Biochemist: The target is a PylC N-terminal domain-containing protein from Pedobacter sp.

Target sequence: MKILITGGTSATALKLLKTFSAHQVILADYGEVPSFSSAAYNLVSLGDRNDDTLAHTILNNCLDLAVDAVLPLQNYEIEALAKAEVLFNEFNIEVLLPRQEILEAYFTQGENVKADEYVIFIQGEIIFSTLENEFVALQGRGENLSGAYYFAHEKLYLITI

Starting minibinder: GRRRRKSREEERQEHINILVRLVERRARSPGGEAGERRLLRDLRSQLPPSLYRELRRALRRRR

Predicted complex (target, then binder):
């Protein structure tokens, strides 16, 4: 599985890169981004940021890079990509976010919760976790969660930057 | 290089170009004709009507 992670110049993206060690990862960000390629990851530019075209621009980049999934980290990308899940799925690309109908349980625009504990789901299954917690596992399966989440105050919060 | 701010018209044309590229990529994929129709139906429901009309005009010019 090849995964594109946005916010790719951030410390958060570099932390999450380590959790995908069994995957091919491309880090991406907007604007002038140094072209970078190593055994660990590639860093690419998404071009200019335009909030009106976000989902479509990211999708074209995913297709150019032949990725299987996208993990959006930018706070301003989340609603647009969750809304566009069906469009991405038409091209066999997974959007690693909670589905639009339940997004507000995990994400509030303009809020960035940070915590030490975190978990990553793909289609309800934990692929990485810093904790063992039965309720976290049950919530992931019960809601068929995808994405990366901080765990704090007995709640899951979507990881954003 | 010196960068200038894009006009609203330039940004709109870039948006159309992005959408044309997506539609053409879908058309070239397996199940392309049915997939293209499905994608255009989804885009019609999601885009402002004027933008969708521009998209359809742009697609016709390329065929």
């Amino acid at each position: 599985m090849k995964i594109l992670i946005t916010g790719g110049t951030s410390a958060t993206a570099l932390k999450l890169l380590k959790t995908f060690s069994a995957h091919q990862v491309i880090l991406a960000d907007y604007g002038e981004v140094p072209s970078f390629s190593s055994a660990a990851y590639n860093l690419v530019s998404l071009g200019d940021r335009n909030d009106d075209t976000l989902a479509h621009t990211i999708l074209n980049n995913c297709l150019d890079l032949a990725v299987d999934a996208v993990l959006p980290l930018q706070n301003y990308e989340i609603e647009a990509l969750a809304k566009a899940e069906v469009l991405f799925n038409e091209f066999n690309i997974e959007v690693l976010l909670p589905r639009q109908e339940i997004l507000e349980a995990y994400f509030t625009q303009g809020e960035n919760v940070k915590a030490d504990e975190y978990v990553i789901f793909i289609q309800g299954e934990i692929i990485f976790s810093t904790l063992e917690n039965e309720f976290v596992a049950l919530q992931g399966r019960g809601e068929n969660l995808s994405g990366a989440y901080y765990f704090a105050h007995e709640k899951l919060y979507l990881i954003t930057i | 290089g010196r960068r200038r701010r894009k006009s609203r018209e330039e940004e709109r044309q870039e948006h159309i170009n992005i959408l044309v590229r997506l539609v053409e990529r879908r058309a070239r994929s397996p199940g392309g004709e049915a997939g293209e129709r499905r994608l255009l139906r989804d885009l019609r429901s999601q885009l402002p009507p004027s933008l969708y009309r521009e998209l359809r005009r742009a697609l016709r010019r390329r065929r």

Structural biologist: Every structure and effect here comes from computational prediction rather than measurement.

Biochemist: What does R38H do in the first step?

Structural biologist: Predicted binding is about the same, so the parent stays. Arg38, in the binder's second helix, rests against target Glu90 and forms a salt bridge with it. Histidine is shorter and mostly neutral, but the variant has no reliable pose, so whether anything replaces that bridge is unclear.

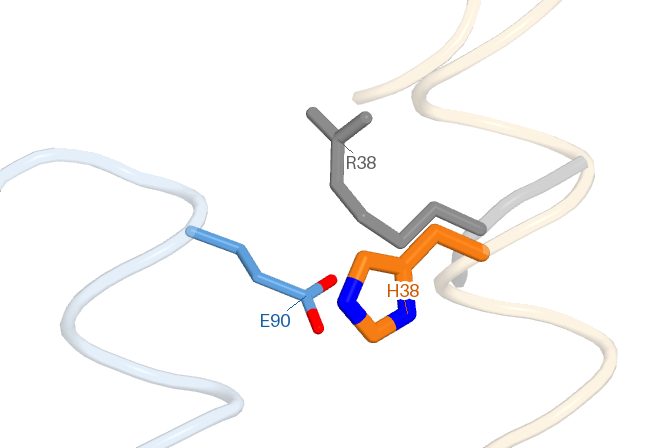
R38H is shown near target Glu90, with the old side chain gray, the new one orange and target residues blue. In every panel, a dashed line is a polar contact in that particular model; the text counts only contacts that most of the models share.

Biochemist: What about R25A?

Structural biologist: It is expected to reduce affinity. Arg25, in the binder's first helix, hydrogen-bonds to target Asn60 and the Leu63 backbone, lies against Leu63 and pairs with Asp64. The variant's placement is uncertain, but a methyl group presumably offers too little to replace all that.

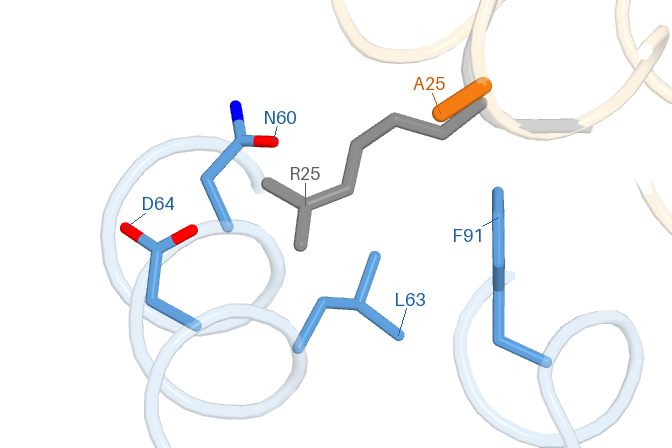
R25A is overlaid on the parent's pose beside target Asn60, Leu63 and Asp64.

Biochemist: And L43K?

Structural biologist: Predicted binding is weaker. Leu43, in the binder's second helix, only grazes target His56, so lost contacts explain little. With no dependable pose, I can only suggest that a charge suits this spot poorly or disturbs the binder's own packing.

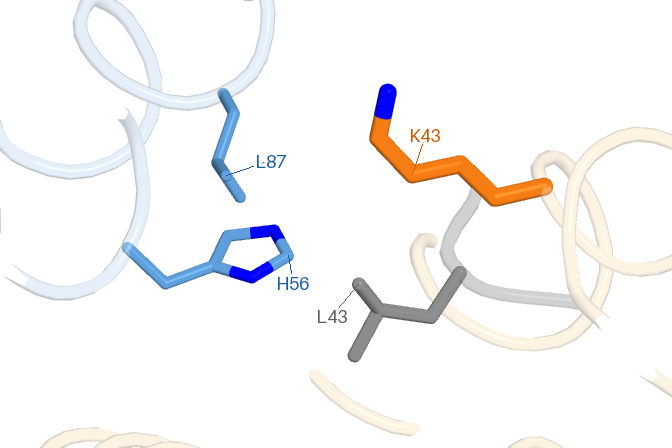
L43K is overlaid on the parent's pose near target His56 and Leu87.

Biochemist: How does R25M fare?

Structural biologist: It is computed to be unfavorable. Methionine keeps much of arginine's length but cannot reproduce its polar bonds to target Asn60 and Asp64. The pose is unresolved, though a flexible hydrophobic chain apparently falls short here.

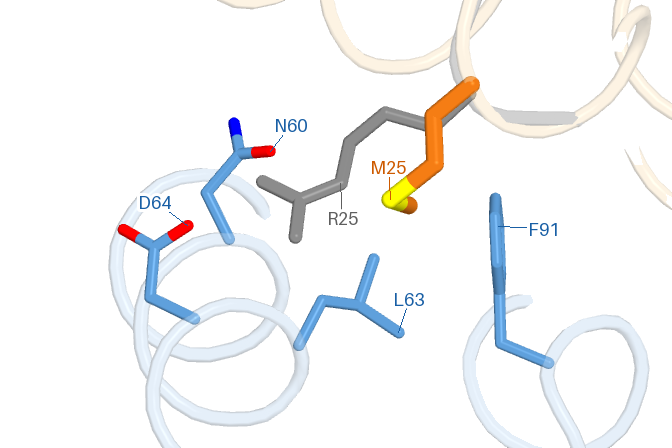
R25M is superimposed on the parent's pose by target Asn60, Leu63 and Asp64.

Biochemist: What happens with I18H?

Structural biologist: It is predicted to impair binding. Ile18, in the binder's first helix, sits against target Thr53 and His56, with a backbone hydrogen bond to Asn60. The variant cannot be placed reliably; a flat, polar ring may fit that surface less well than a branched hydrocarbon.

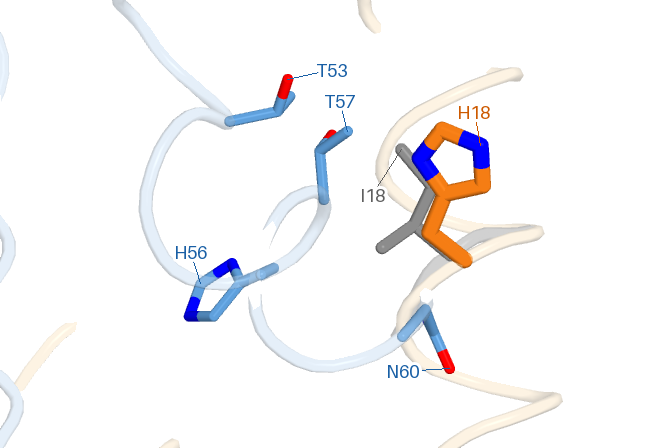
I18H is overlaid on the parent's pose near target Thr53, His56 and Asn60.

Biochemist: What is the effect of L22V?

Structural biologist: Predicted binding weakens. Binder Leu22, one helical turn beyond Ile18, nestles against target His56, Leu59 and Asn60. Valine is shorter and less comfortable in a helix. Either could matter, although its contacts remain uncertain.

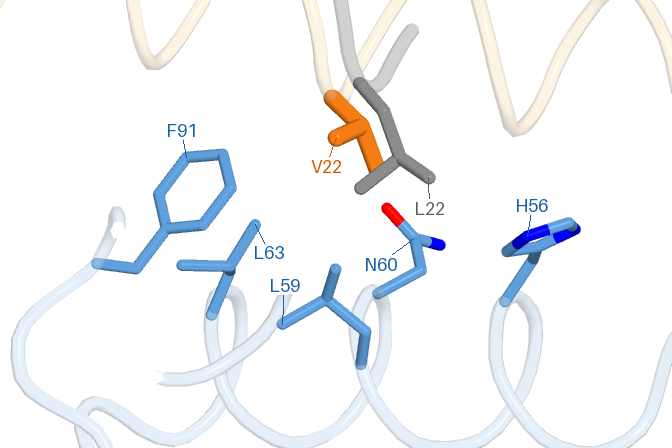
L22V is shown with target His56, Leu59 and Asn60.

Biochemist: And L22H, at the same position?

Structural biologist: That is predicted to be damaging too. No trustworthy pose emerges, but histidine would bring polar atoms toward target Leu59. Taken with valine, this suggests that both leucine's reach and its hydrophobicity count.

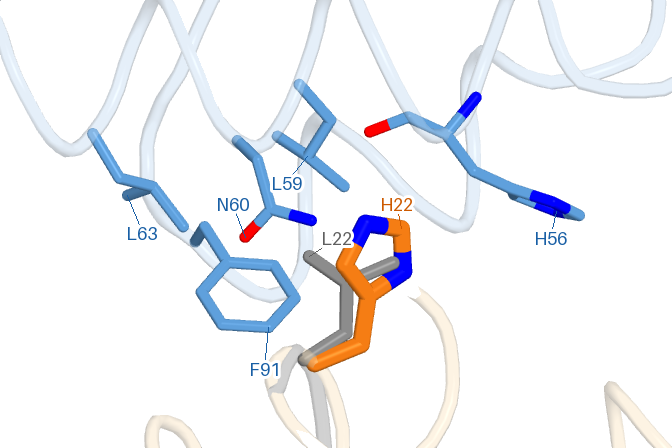
L22H is superimposed on the parent's pose by target His56, Leu59 and Asn60.

Biochemist: What does R26V give?

Structural biologist: It is expected to lower affinity. Arg26, in the binder's first helix, makes a salt bridge with target Glu90 and leans on Phe91. The variant's arrangement is unclear, but valine has no charge and probably too little reach for these roles.

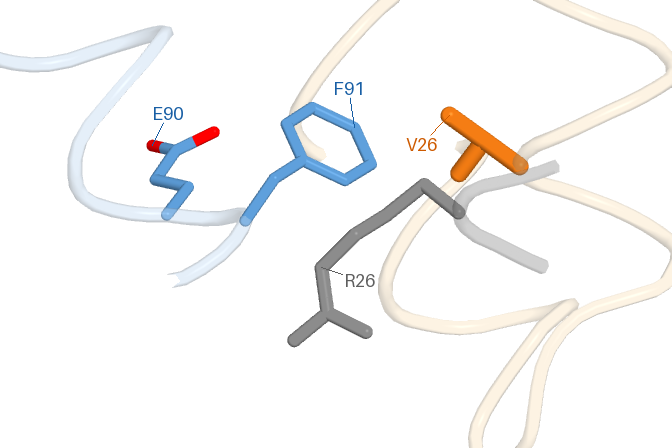
R26V is shown near target Glu90 and Phe91.

Biochemist: What about I18Q+R25W together?

Structural biologist: The pair is computed to be unfavorable. Glutamine makes the binder's contact with target Thr53 and His56 polar, while tryptophan removes the charge facing Asp64 and adds bulk. The complex is poorly defined, and neither substitution can be blamed alone.

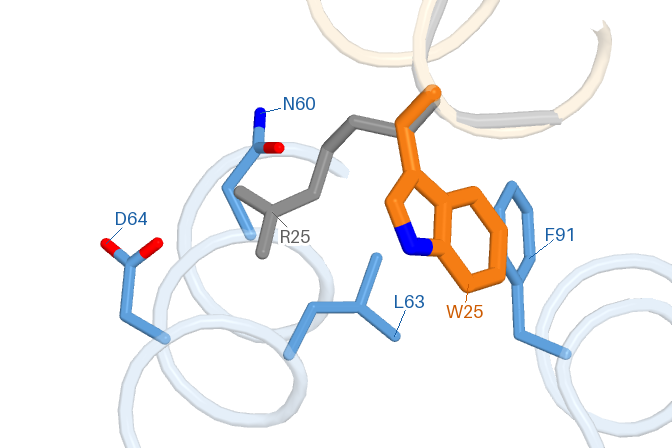
R25W is overlaid on the parent's pose beside target Asn60, Leu63 and Asp64.

Biochemist: And L22P+R38N?

Structural biologist: Predicted binding is weaker, without a credible pose. Proline could distort the binder's first helix where it meets target His56, Leu59 and Asn60, and asparagine cannot form a salt bridge with Glu90. The earlier substitutions make me suspect position 22, but this step does not separate them.

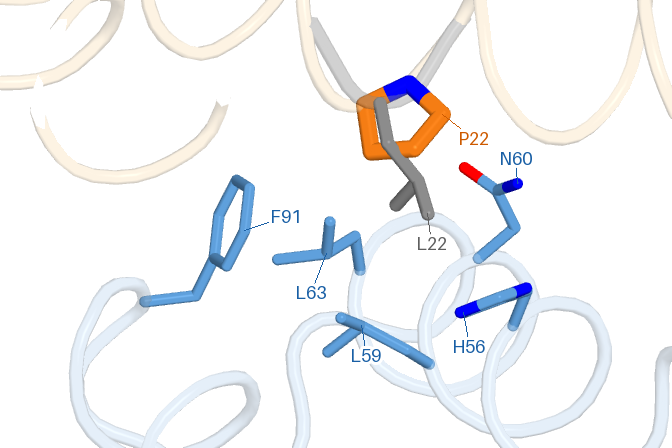
L22P is overlaid on the parent's pose near target His56, Leu59 and Asn60.

Biochemist: How does I18F do?

Structural biologist: It is predicted to impair binding, and its placement is doubtful. Phenylalanine is hydrophobic, like isoleucine, so the surface at target Thr53 and His56 seems sensitive to shape. Neither ring tried there matches the branched side chain.

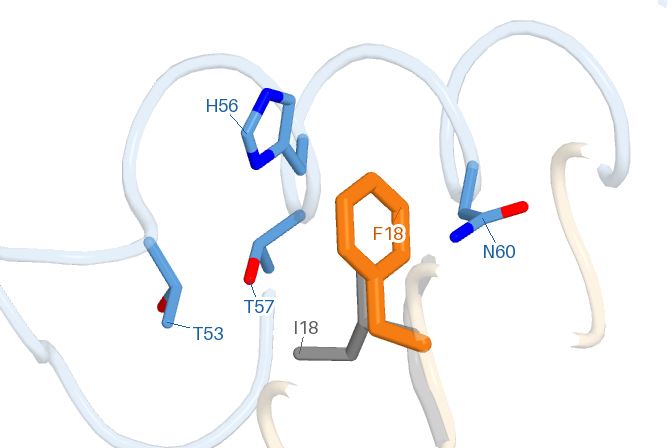
I18F is superimposed on the parent's pose by target Thr53, His56 and Asn60.

Biochemist: What comes of D42Y?

Structural biologist: Predicted binding is far stronger, and this becomes the parent. Asp42, in the binder's second helix, puts a negative charge near target Glu90. Tyrosine instead lies against target Val86 and Leu87, and binder Arg26 now packs against Glu90 as well. The gain likely combines relief of repulsion with coverage of a hydrophobic patch.

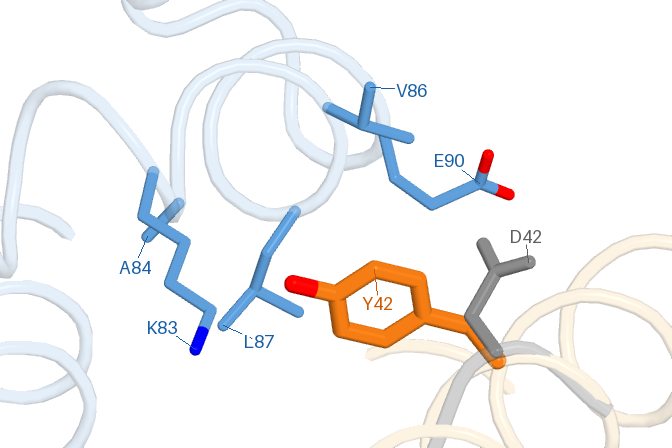
D42Y is shown with target Val86, Leu87 and Glu90.

Biochemist: What does R26V do in this new parent?

Structural biologist: It is expected to reduce affinity greatly. Binder Arg26 here rests on both target Glu90 and Phe91 while keeping its salt bridge, and the valine variant again lacks a convincing pose. Tyr42 apparently cannot make up for losing that long, charged side chain.

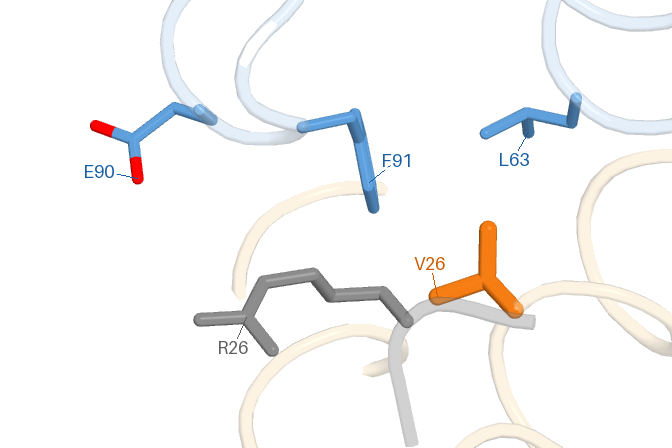
R26V is shown with target Leu63, Glu90 and Phe91.

Biochemist: And L39V?

Structural biologist: It is predicted to improve binding and is carried forward. Leu39, in the binder's second helix, contacts target Phe91, whereas valine contacts both Leu87 and Phe91. Binder Tyr42 also gains a hydrogen bond to the backbone of target Lys83. Perhaps the smaller side chain lets the helix settle more snugly.

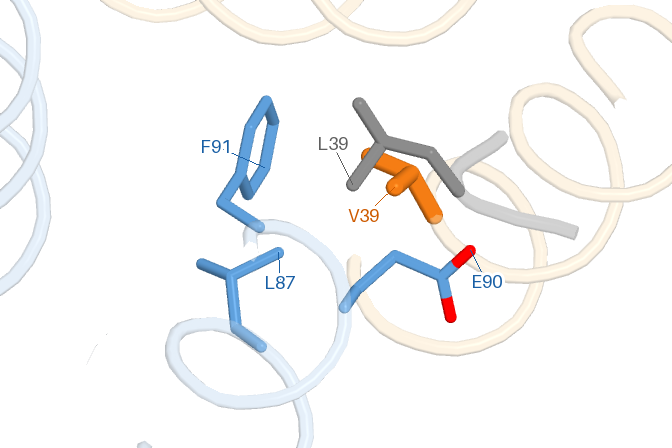
L39V is shown beside target Leu87, Glu90 and Phe91.

Biochemist: What about S29M+L43F?

Structural biologist: Together they are expected to enhance affinity, and both enter the parent. Ser29, in a binder loop, has no lasting target contact, but methionine reaches Phe91. At binder position 43, phenylalanine turns a glancing touch on target His56 into packing against His56 and Leu87. Tyr42 loses its hydrogen bond to Lys83. Broader hydrophobic coverage plausibly outweighs that, though neither substitution earns the credit alone.

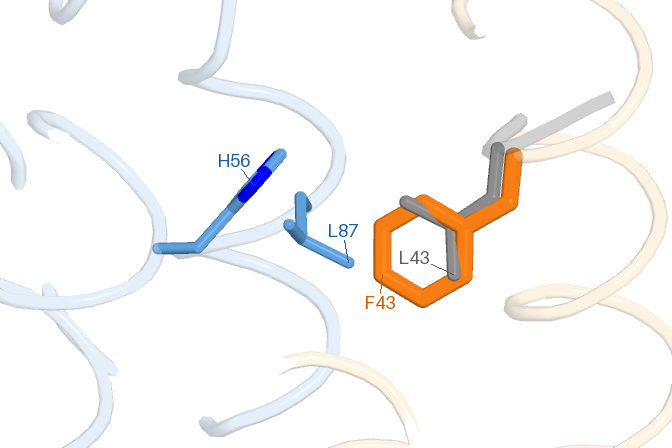
L43F is shown with target His56 and Leu87.

Biochemist: How does R25Y fare?

Structural biologist: It is predicted to be tolerated, with no clear gain, so Arg25 stays. Tyrosine gives up the bonds to target Asn60 and Asp64, keeps contact with Leu63 and adds Phe91.

Its neighbors adjust. Binder Ile18 loses target Thr53 and trades its backbone bond to Asn60 for packing. Leu22 leaves Asn60, Arg21 hydrogen-bonds to it, and Val39 reaches Glu90. These exchanges seem to balance, so a charge at position 25 is not essential in this parent.

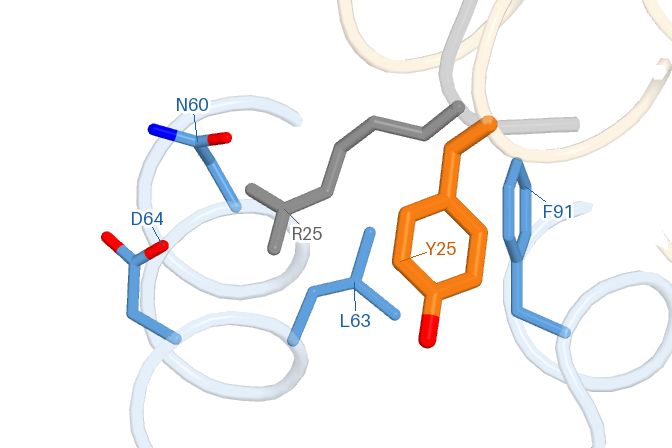
R25Y is shown among target Asn60, Leu63, Asp64 and Phe91.

Biochemist: And S45R?

Structural biologist: Predicted binding is essentially unchanged, and the parent is retained. Neither serine nor arginine at this position in the binder's second helix keeps in contact with the target, so the added charge probably has no partner.

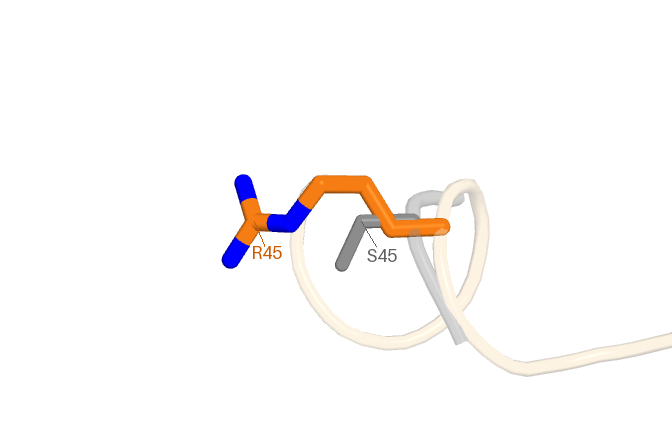
S45R is shown with no target residue close enough to draw.

Biochemist: Which design is best overall?

Structural biologist: The one carrying S29M+L39V+D42Y+L43F. Its predicted binding is far stronger than the starting design's, and its interface is modelled with confidence.

Final minibinder: GRRRRKSREEERQEHINILVRLVERRARMPGGEAGERRVLRYFRSQLPPSLYRELRRALRRRR

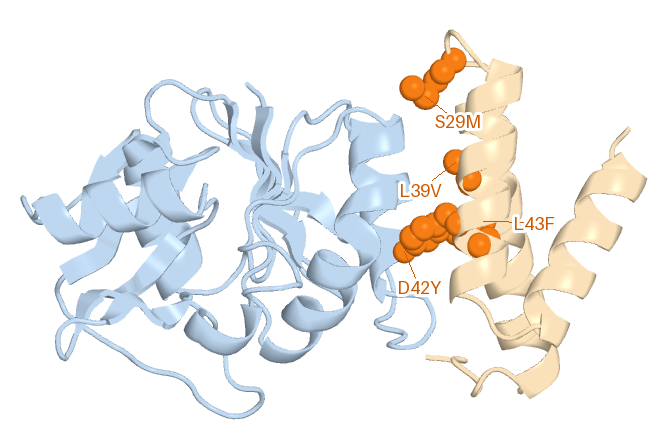
The final complex shows the target in pale blue, the binder in pale orange and the substituted side chains as orange spheres.

Biochemist: So what does this target want from a binder?

Structural biologist: The predictions favor a hydrophobic center with positive charges around it. In the binder's first helix, they favor branched aliphatic side chains: Ile18 against target Thr53 and His56, and Leu22 against His56, Leu59, Asn60 and Phe91. Binder His15 and Leu19 add packing, though neither is varied.

Target Leu87 and Phe91 appear to reward hydrophobic cover, from a compact Val39, an aromatic Tyr42, and Met29 and Phe43 as a pair. At the edges, binder Arg26 and Arg38 pair with target Glu90, with the stronger case for Arg26. Arg21 and Arg25 meet target Asp64, although tyrosine can stand in at 25. Binder loop residues Arg3 and Lys6, also unvaried, reach target Glu32 and Asp48.

The predictions argue against an acidic residue at binder position 42 near target Glu90, lysine at 43, rings at 18, valine or histidine at 22, alanine or methionine at 25, and valine at 26.